Nanobody design review: a Roseobacteraceae Hpt domain-containing protein

The target was an Hpt domain-containing protein from Roseobacteraceae, possibly a single domain of it: MSDDASQISFLDPHVTDRYRHLAGFLSIEAAALHELLVACECYEAGQAVVRLIERVTCDIRDLPAMRADLDLVLRNLAEVGAGALDRAWTNGSAPADLDAAVRFYGARLGDLSARL

The starting nanobody (VHH), numbered sequentially along its chain, was: QVQLVESGGGLVQAGGSLRLSCAASGNISSFNKIGWYRQTPGSQRELVATIVLVKSTGAGNTNYVDSVKGRFTISGDNAKNTVYLQMSSLKPEDTAVYYCNLKDLLVRRPEDNDYWGQGTQVTVSS

Predicted starting complex, target first:
């Protein structure tokens, strides 16, 4: 496993790049994150996700713009989390899937943003 | 695997209009940058216009090369996996083979995320 990661590093010109962890995360999670944000009517944050994946995939890097987009997504995830807890109290349904997703994306993206 | 098929090219007089279509089929990802490029013999392909398509929400950002701004419009139809290039006020200089390109934004390696159509000829006569 570690040997495969090292070989991937030599073959992928973005592996030593400051953006590589964000790019890897978005290639796996951007679709689900985008759908979550759209379902929660966070349309501007959804568009920020689209801009982020385009920038990392097409090498259109602009660090200030990318930081602003990450901050927008993080703020909206915090708002969704607060709203999801309120709805869970009124609906009595299982809020854990939404709450777990918000916590996962919030923590992971917060960490990725700090490393930029 | 993605396949792209262009259509809508042909012969038109200067000042006329054409609409090109690019139909995508196969395993289409949720996030794609789709574009039109054009090429004359002996020259490199030139970017014409791009659009980002998101499967769940439709068309996003568009971009155009300066020489076609105000004359060409790119648009997408997610239900049909199809992108259109509406070409107006055509000039002889627009004569070229027009190619559709799709870049899968979720695939990190640039060698593995590009797909190209066969091209469609546009000829603008004076």
């Amino acid at each position: 496993m570690s040997d495969d990661a090292s070989q991937i590093s030599f073959l992928d010109p973005h592996v030593t790049d400051r953006y590589r962890h964000l790019a890897g995360f978005l290639s796996i999670e951007a679709a689900a994150l985008h759908e979550l944000l759209v379902a929660c009517e966070c349309y501007e944050a959804g568009q920020a996700v689209v801009r982020l994946i385009e920038r990392v995939t097409c090498d259109i890097r602009d660090l200030p713009a990318m930081r602003a987009d990450l901050d927008l997504v993080l703020r909206n995830l915090a708002e969704v989390g607060a709203g999801a807890l309120d709805r869970a109290w009124t609906n009595g349904s299982a809020p854990a899937d939404l709450d777990a997703a918000v916590r996962f994306y919030g923590a992971r993206l917060g960490d990725l943003s700090a490393r930029l | 695997q993605v396949q792209l098929v262009e259509s809508g090219g042909g012969l038109v007089q200067a000042g006329g209009s054409l609409r090109l279509s690019c139909a995508a089929s196969g395993n289409i990802s949720s996030f794609n940058k789709i574009g039109w490029y054009r090429q004359t013999p002996g020259s490199q392909r030139e970017l014409v216009a791009t659009i980002v398509l998101v499967k769940s929400t439709g068309a996003g950002n568009t971009n155009y090369v300066d020489s076609v701004k105000g004359r060409f419009t790119i648009s997408g139809d997610n239900a049909k996996n199809t992108v259109y290039l509406q070409m107006s006020s055509l000039k002889p200089e627009d004569t070229a083979v027009y190619y559709c390109n799709l870049k899968d934004l979720l695939v990190r390696r640039p060698e593995d995320n590009d797909y190209w159509g066969q091209g469609t000829q546009v000829t603008v006569s004076s």

All structures and outcomes here were computed predictions, and no affinity was measured.

1. The first variant combined F31I in CDR1 with T57D in CDR2. The binder's F31 had packed against target A30, A31, H34, V50 and I53, and its T57 against target H34 and V38. Grafting both onto the starting design improved its predicted grip. I31 kept target A30, A31 and I53, while D57 and, newly, the binder's V54 touched target H34. Removing the bulky ring may have made room for V54. This variant became the parent sequence, the best design so far and the base for further changes.

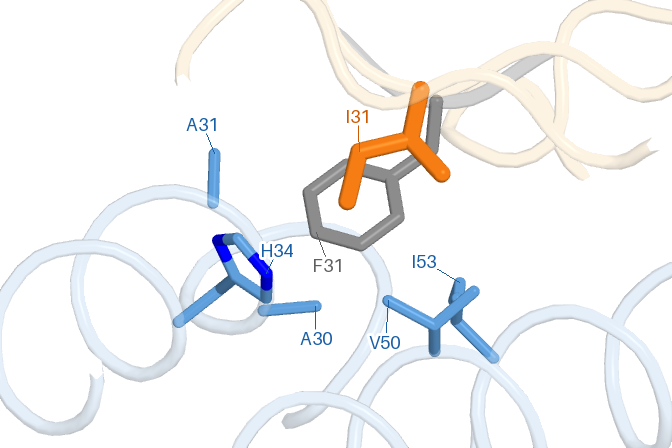
F31I beside target A30, A31, H34, V50 and I53, with the old side chain gray, the new one orange and target residues blue. Only one of the repeated predictions is pictured each time, with dashes for its possible hydrogen bonds; the text goes by what most predictions agree on, which may be fewer bonds.

2. K33I in CDR1 came with V54S in CDR2. K33 had formed a salt bridge with target E54, and V54 had packed against target H34 and V50. With these in place, predicted binding was far weaker than for the parent sequence, which was kept. No reliable complex emerged, perhaps because a charge pair and a nonpolar contact were removed together.

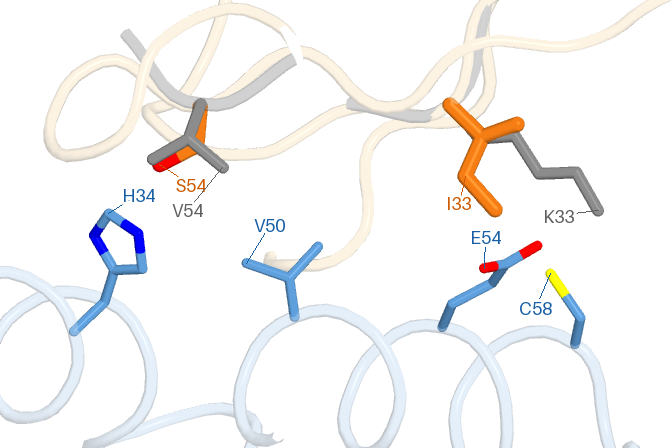
V54S and K33I overlaid on the parent's pose, near target H34, V50, E54 and C58.

3. V52I and V54N in CDR2 joined L106I in CDR3. V52 had rested on target V50 and E54, V54 on target H34 and V50, and L106 on target I53. Under this variant, the modelled interaction was strongly disfavoured, and the changes were dropped. Its placement was uncertain. Polar asparagine or the altered shape of either isoleucine could have disturbed the packing.

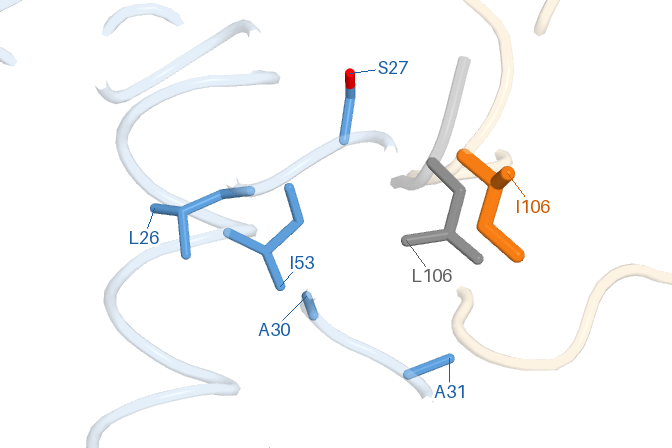
L106I overlaid on the parent's pose, near target L26, S27, A30, A31 and I53.

4. D57Q was paired with R108Y in CDR3. D57 had touched target H34, and R108 target A23 and S27. Adding them greatly loosened the predicted grip, so the parent sequence stayed. Q57 hydrogen-bonded to target H34, and Y108 lay against target A23, V56 and T57. However, the binder's I31 and L106 both lost target I53, suggesting that the new contacts came at the expense of central packing.

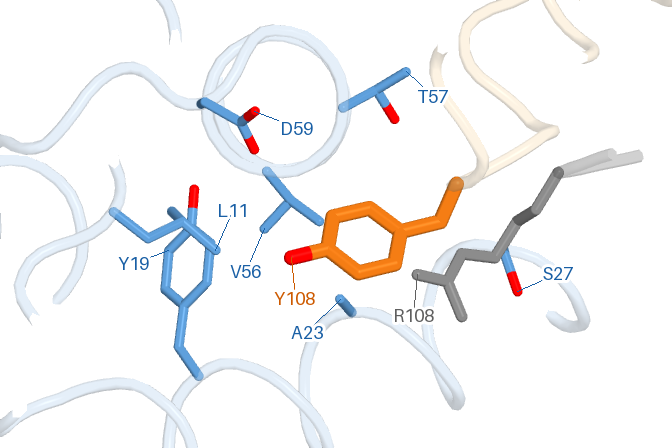
R108Y among target L11, Y19, A23, S27, V56, T57 and D59.

5. D104I and L106Q both altered CDR3. D104 had only grazed target T57, whereas L106 had packed against target I53. With this pair, predicted binding was much weaker, and neither change was kept. The model found no dependable pose. A polar amide probably suited target I53 poorly, though losing the aspartate might also have unsettled the loop.

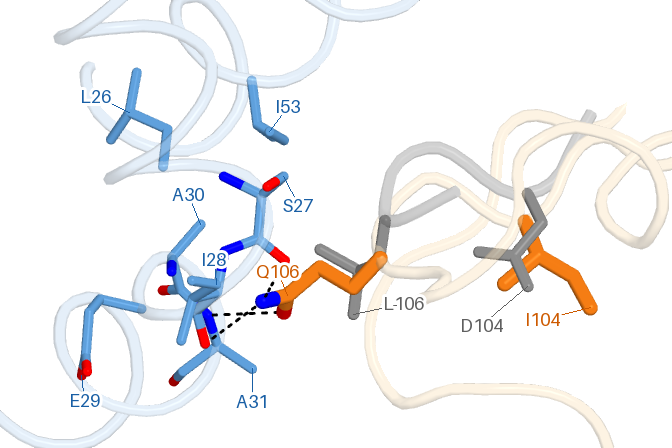
L106Q and D104I, with target L26, S27, I28, E29, A30, A31 and I53.

6. V54I, L106A and R108L replaced residues that had touched target H34 and V50, target I53, and target A23 and S27, respectively. The predicted interaction was disfavoured, and the parent sequence remained. I54 met target A31 and H34, and L108 added target T57 to the earlier contacts. A106 merely brushed target S27, while the binder's I31 lost target A30 and I53. Alanine was probably too short to maintain this nonpolar cluster.

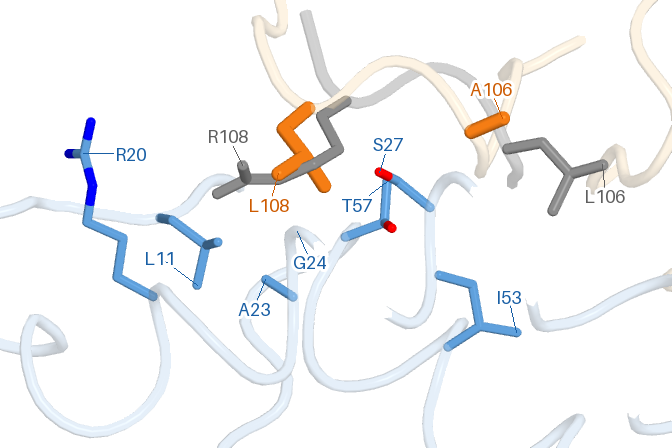
R108L and L106A near target L11, R20, A23, G24, S27, I53 and T57.

7. L105P accompanied R108Y. L105 had packed against target I53, E54 and T57, with a backbone hydrogen bond to the last, and R108 had touched target A23 and S27. Grafting them in sharply loosened the predicted grip, and both were discarded. No clear binding mode resulted. Proline restricts the backbone and lacks an amide hydrogen, which may have disrupted the loop, but Y108 had also featured in an earlier setback.

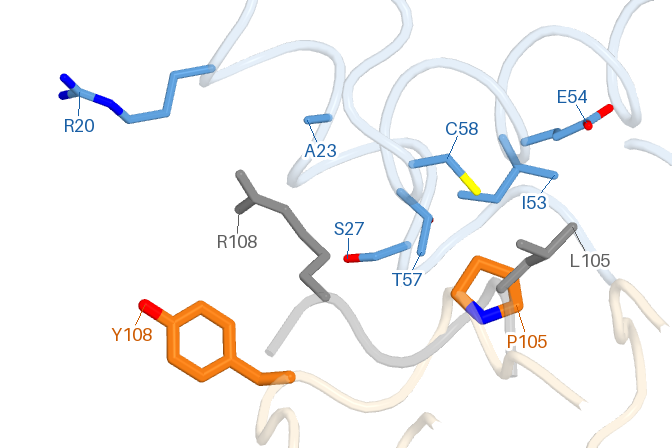
R108Y and L105P overlaid on the parent's pose, near target R20, A23, S27, I53, E54, T57 and C58.

8. K33M, V54S and V107P came together. K33 had paired with target E54, V54 had contacted target H34 and V50, and V107 had skimmed target T57. With all three, predicted binding was far weaker, leaving the parent sequence unchanged. The pose was unresolved. Methionine offered length without charge, but both replacements of K33 included V54S, so the salt bridge's value was never isolated.

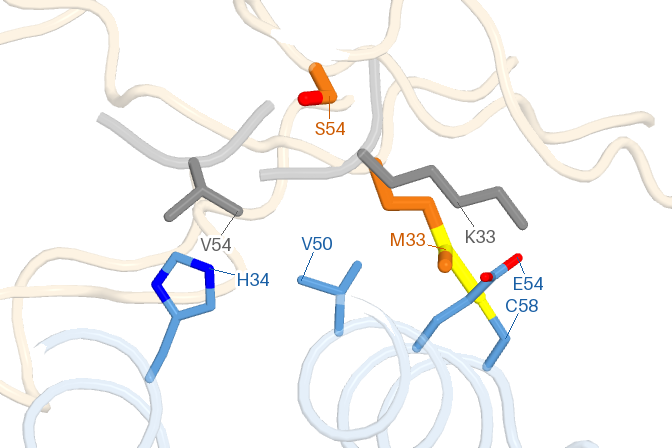
K33M and V54S with target H34, V50, E54 and C58.

9. S30R in CDR1 was combined with G58Y in CDR2. S30 had lightly touched target A31, and G58 had no consistent contact. Under this variant, the predicted interaction was favoured, and it became the parent sequence. R30 packed against target A31 and formed a salt bridge with target E35. Y58 lay against target H34 and Q47, hydrogen-bonding to the latter. These additions apparently outweighed the binder's V54 losing target V50 and its D57 losing target H34.

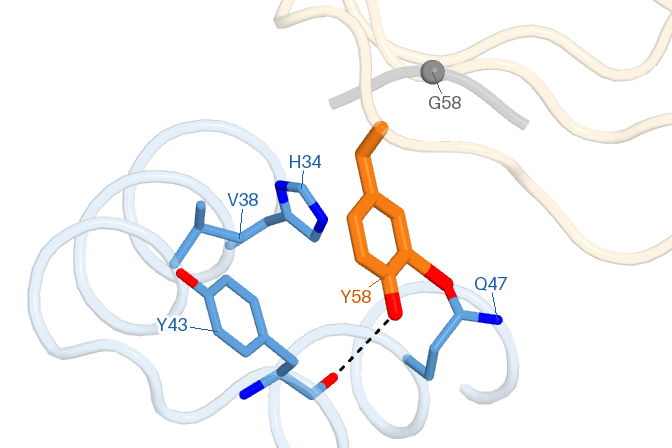
G58Y beside target H34, V38, Y43 and Q47.

10. R30E came with N113G in CDR3. R30 had engaged target A31 and E35, while N113 had grazed target T57. Introducing them loosened the predicted grip, so neither was retained. E30 kept target A31 but lost the salt bridge, and G113 made no lasting contact. The binder's I31, Y58 and L106 lost target A31, H34 and I53, respectively. Repulsion between E30 and target E35 was a plausible cause, although glycine could also have loosened CDR3.

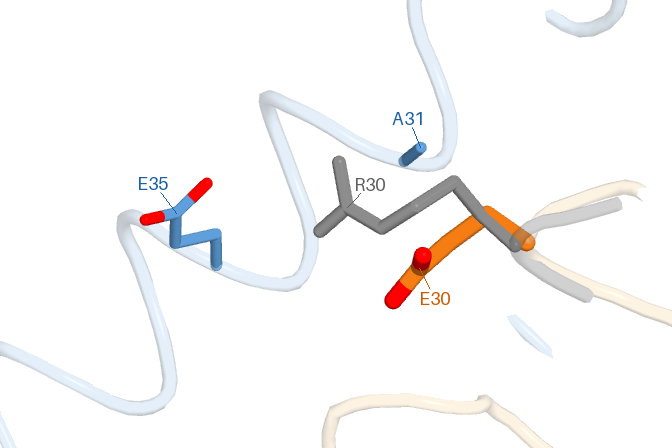
R30E beside target A31 and E35.

11. I31P was paired with Y58F. I31 had packed against target A30, A31 and I53, and Y58 against target H34 and Q47, with a hydrogen bond to Q47. With these changes, predicted binding was much weaker, and the parent sequence stood. The nanobody could not be placed reliably. Phenylalanine lacked the hydrogen-bonding hydroxyl, but proline may have mattered more by distorting CDR1.

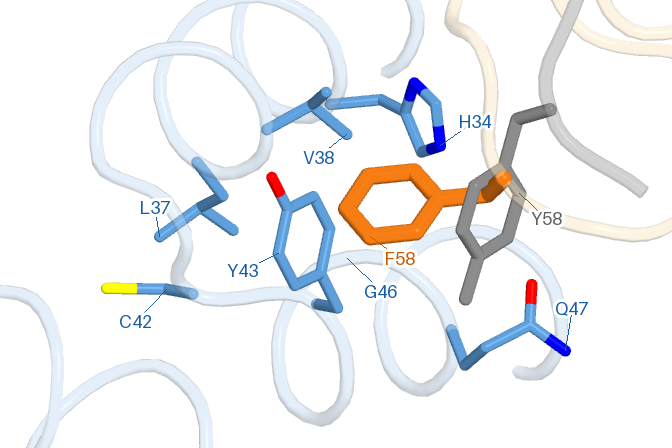
Y58F overlaid on the parent's pose, near target H34, L37, V38, C42, Y43, G46 and Q47.

12. V54T and L106V changed residues that had touched target H34 and I53, respectively. The modelled interaction was strongly disfavoured, and both were dropped. T54 kept target H34 and hydrogen-bonded to it, but V106 scarcely reached target S27 and I53. The binder's V52 lost target E54, and its Y58 lost the hydrogen bond to target Q47. The new polar contact apparently could not offset the poorer packing.

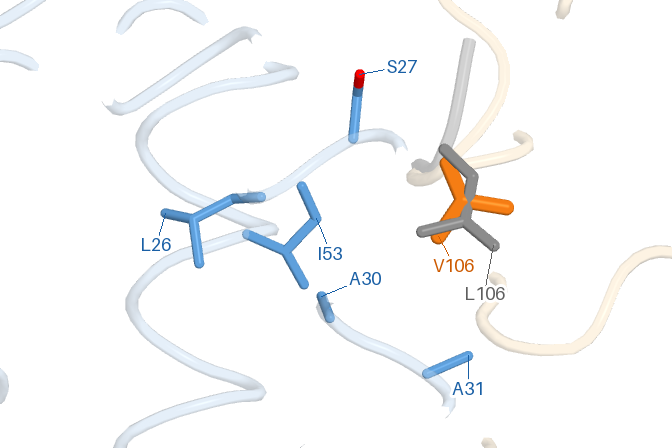
L106V near target L26, S27, A30, A31 and I53.

13. Y58K, D104A and R108F were tried together. Y58 had engaged target H34 and Q47, D104 had brushed target T57, and R108 had touched target A23 and S27. Grafting these in greatly loosened the predicted grip, and the parent sequence stayed. No trustworthy pose emerged. A ring at position 108 may have fitted poorly, but the other changes also shifted charge, leaving the cause open.

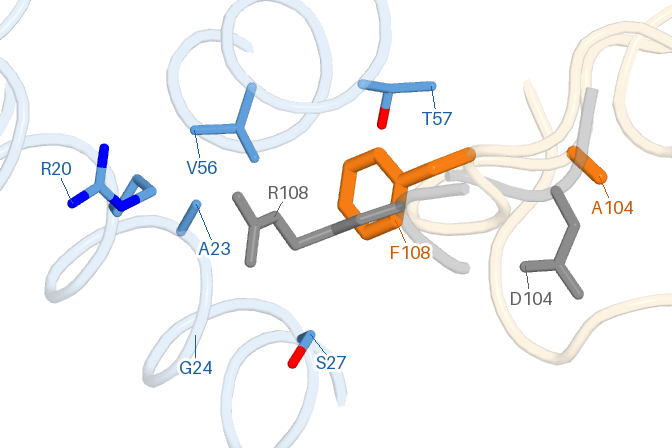
R108F and D104A with target R20, A23, G24, S27, V56 and T57.

14. Y58L and A59N in CDR2 joined R108I. Y58 had contacted target H34 and Q47, A59 had grazed target Q47, and R108 had rested on target A23 and S27. With these in place, predicted binding was stronger, making this the parent sequence. I108 kept both contacts, L58 and N59 made no consistent ones, and the binder's V52 lost target E54. The contacts did not explain the gain, though compact, uncharged isoleucine may have suited those small target residues.

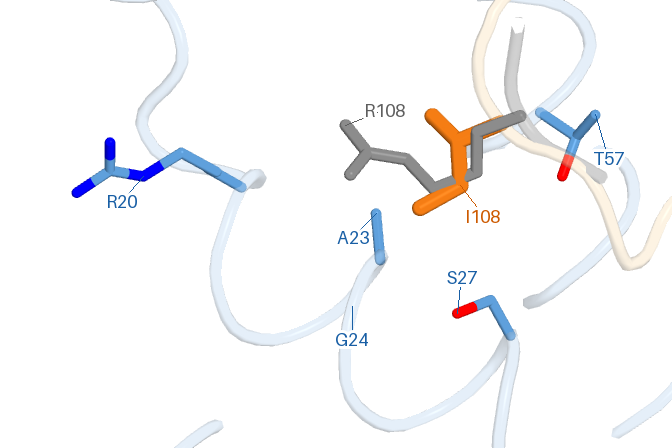
R108I among target R20, A23, G24, S27 and T57.

15. V52R was combined with I108V. V52 had packed against target V50, and I108 against target A23 and S27. Under this variant, the predicted interaction was heavily disfavoured, and it was set aside. The complex was poorly defined. A long, charged arginine probably fitted badly against target V50, while valine shortened the reach of position 108.

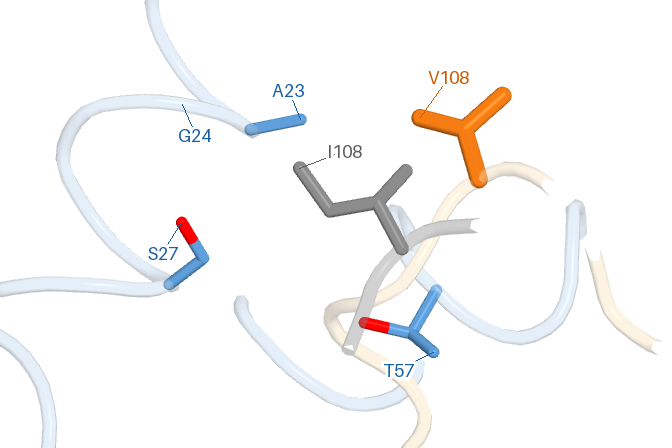
I108V overlaid on the parent's pose, near target A23, G24, S27 and T57.

16. D104Y and L105Y introduced adjacent rings into CDR3. D104 had skimmed target T57, while L105 had packed against target E54 and T57 and made a backbone hydrogen bond to T57. Adding both sharply loosened the predicted grip, so the parent sequence remained. No dependable pose was found, possibly because the rings crowded the loop against the target helix.

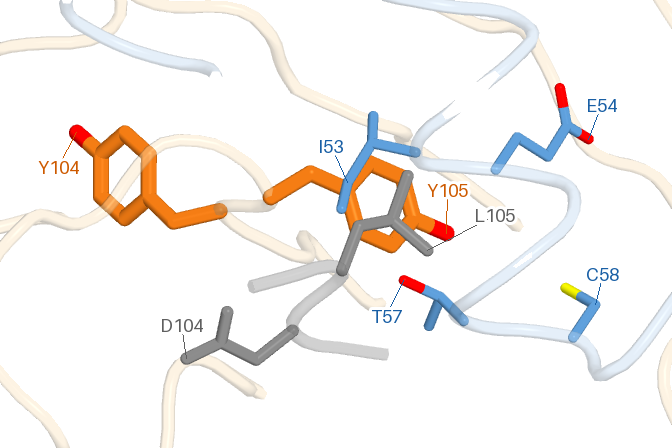
L105Y and D104Y with target I53, E54, T57 and C58.

17. L105F was paired with I108L. L105 had engaged target E54 and T57, and I108 target A23 and S27. With these changes, predicted binding was far weaker, and neither was kept. Placement was again uncertain. Every variant replacing L105 had fared badly, suggesting a need for leucine's shape, although each carried a second change.

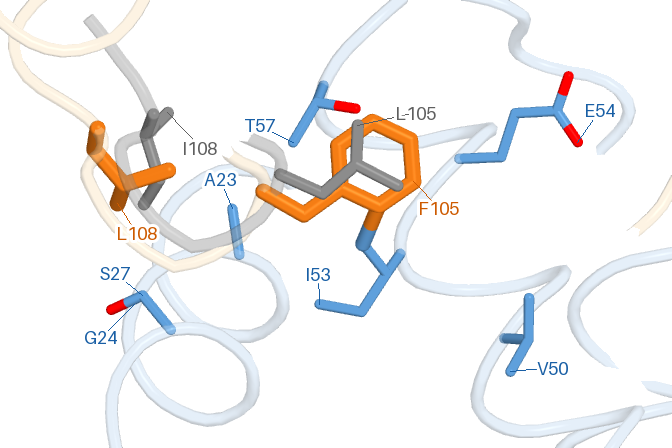
L105F and I108L near target A23, G24, S27, V50, I53, E54 and T57.

Variant 14 was the best overall, carrying S30R, F31I, T57D, G58L, A59N and R108I. It had a confidently modelled interface and was predicted to bind far better than the starting design.

Its sequence was: QVQLVESGGGLVQAGGSLRLSCAASGNISRINKIGWYRQTPGSQRELVATIVLVKSDLNGNTNYVDSVKGRFTISGDNAKNTVYLQMSSLKPEDTAVYYCNLKDLLVIRPEDNDYWGQGTQVTVSS

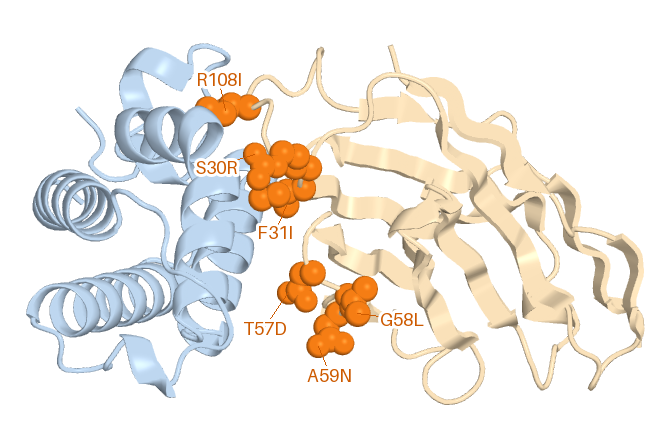
The final complex, with the target pale blue, the binder pale orange and side chains differing from the start shown as orange spheres.

The predictions favoured aliphatic packing on this largely helical surface. The binder's I31 covered target A30, A31 and I53, with L106 also on I53. Its V52 and V54 met target V50, V54 also touched target H34, and I108 covered target A23 and S27. L105 packed against target E54 and T57 and supplied a backbone hydrogen bond. Positive binder residues complemented the target's glutamates, R30 pairing with E35 and K33 with E54. The binder's D57 hydrogen-bonded to target Q47, its K103 touched target C58, and position 58 needed no direct contact.

The predictions disfavoured variants with prolines in the contact loops, rings at binder positions 105 or 108, an acid at 30, or an uncharged residue at 33. Even conservative replacements of V54, L106 and I108 appeared only in poorer variants, so matching side-chain shape seemed safer than adding contacts. Because changes always came in groups, these preferences remained inferences.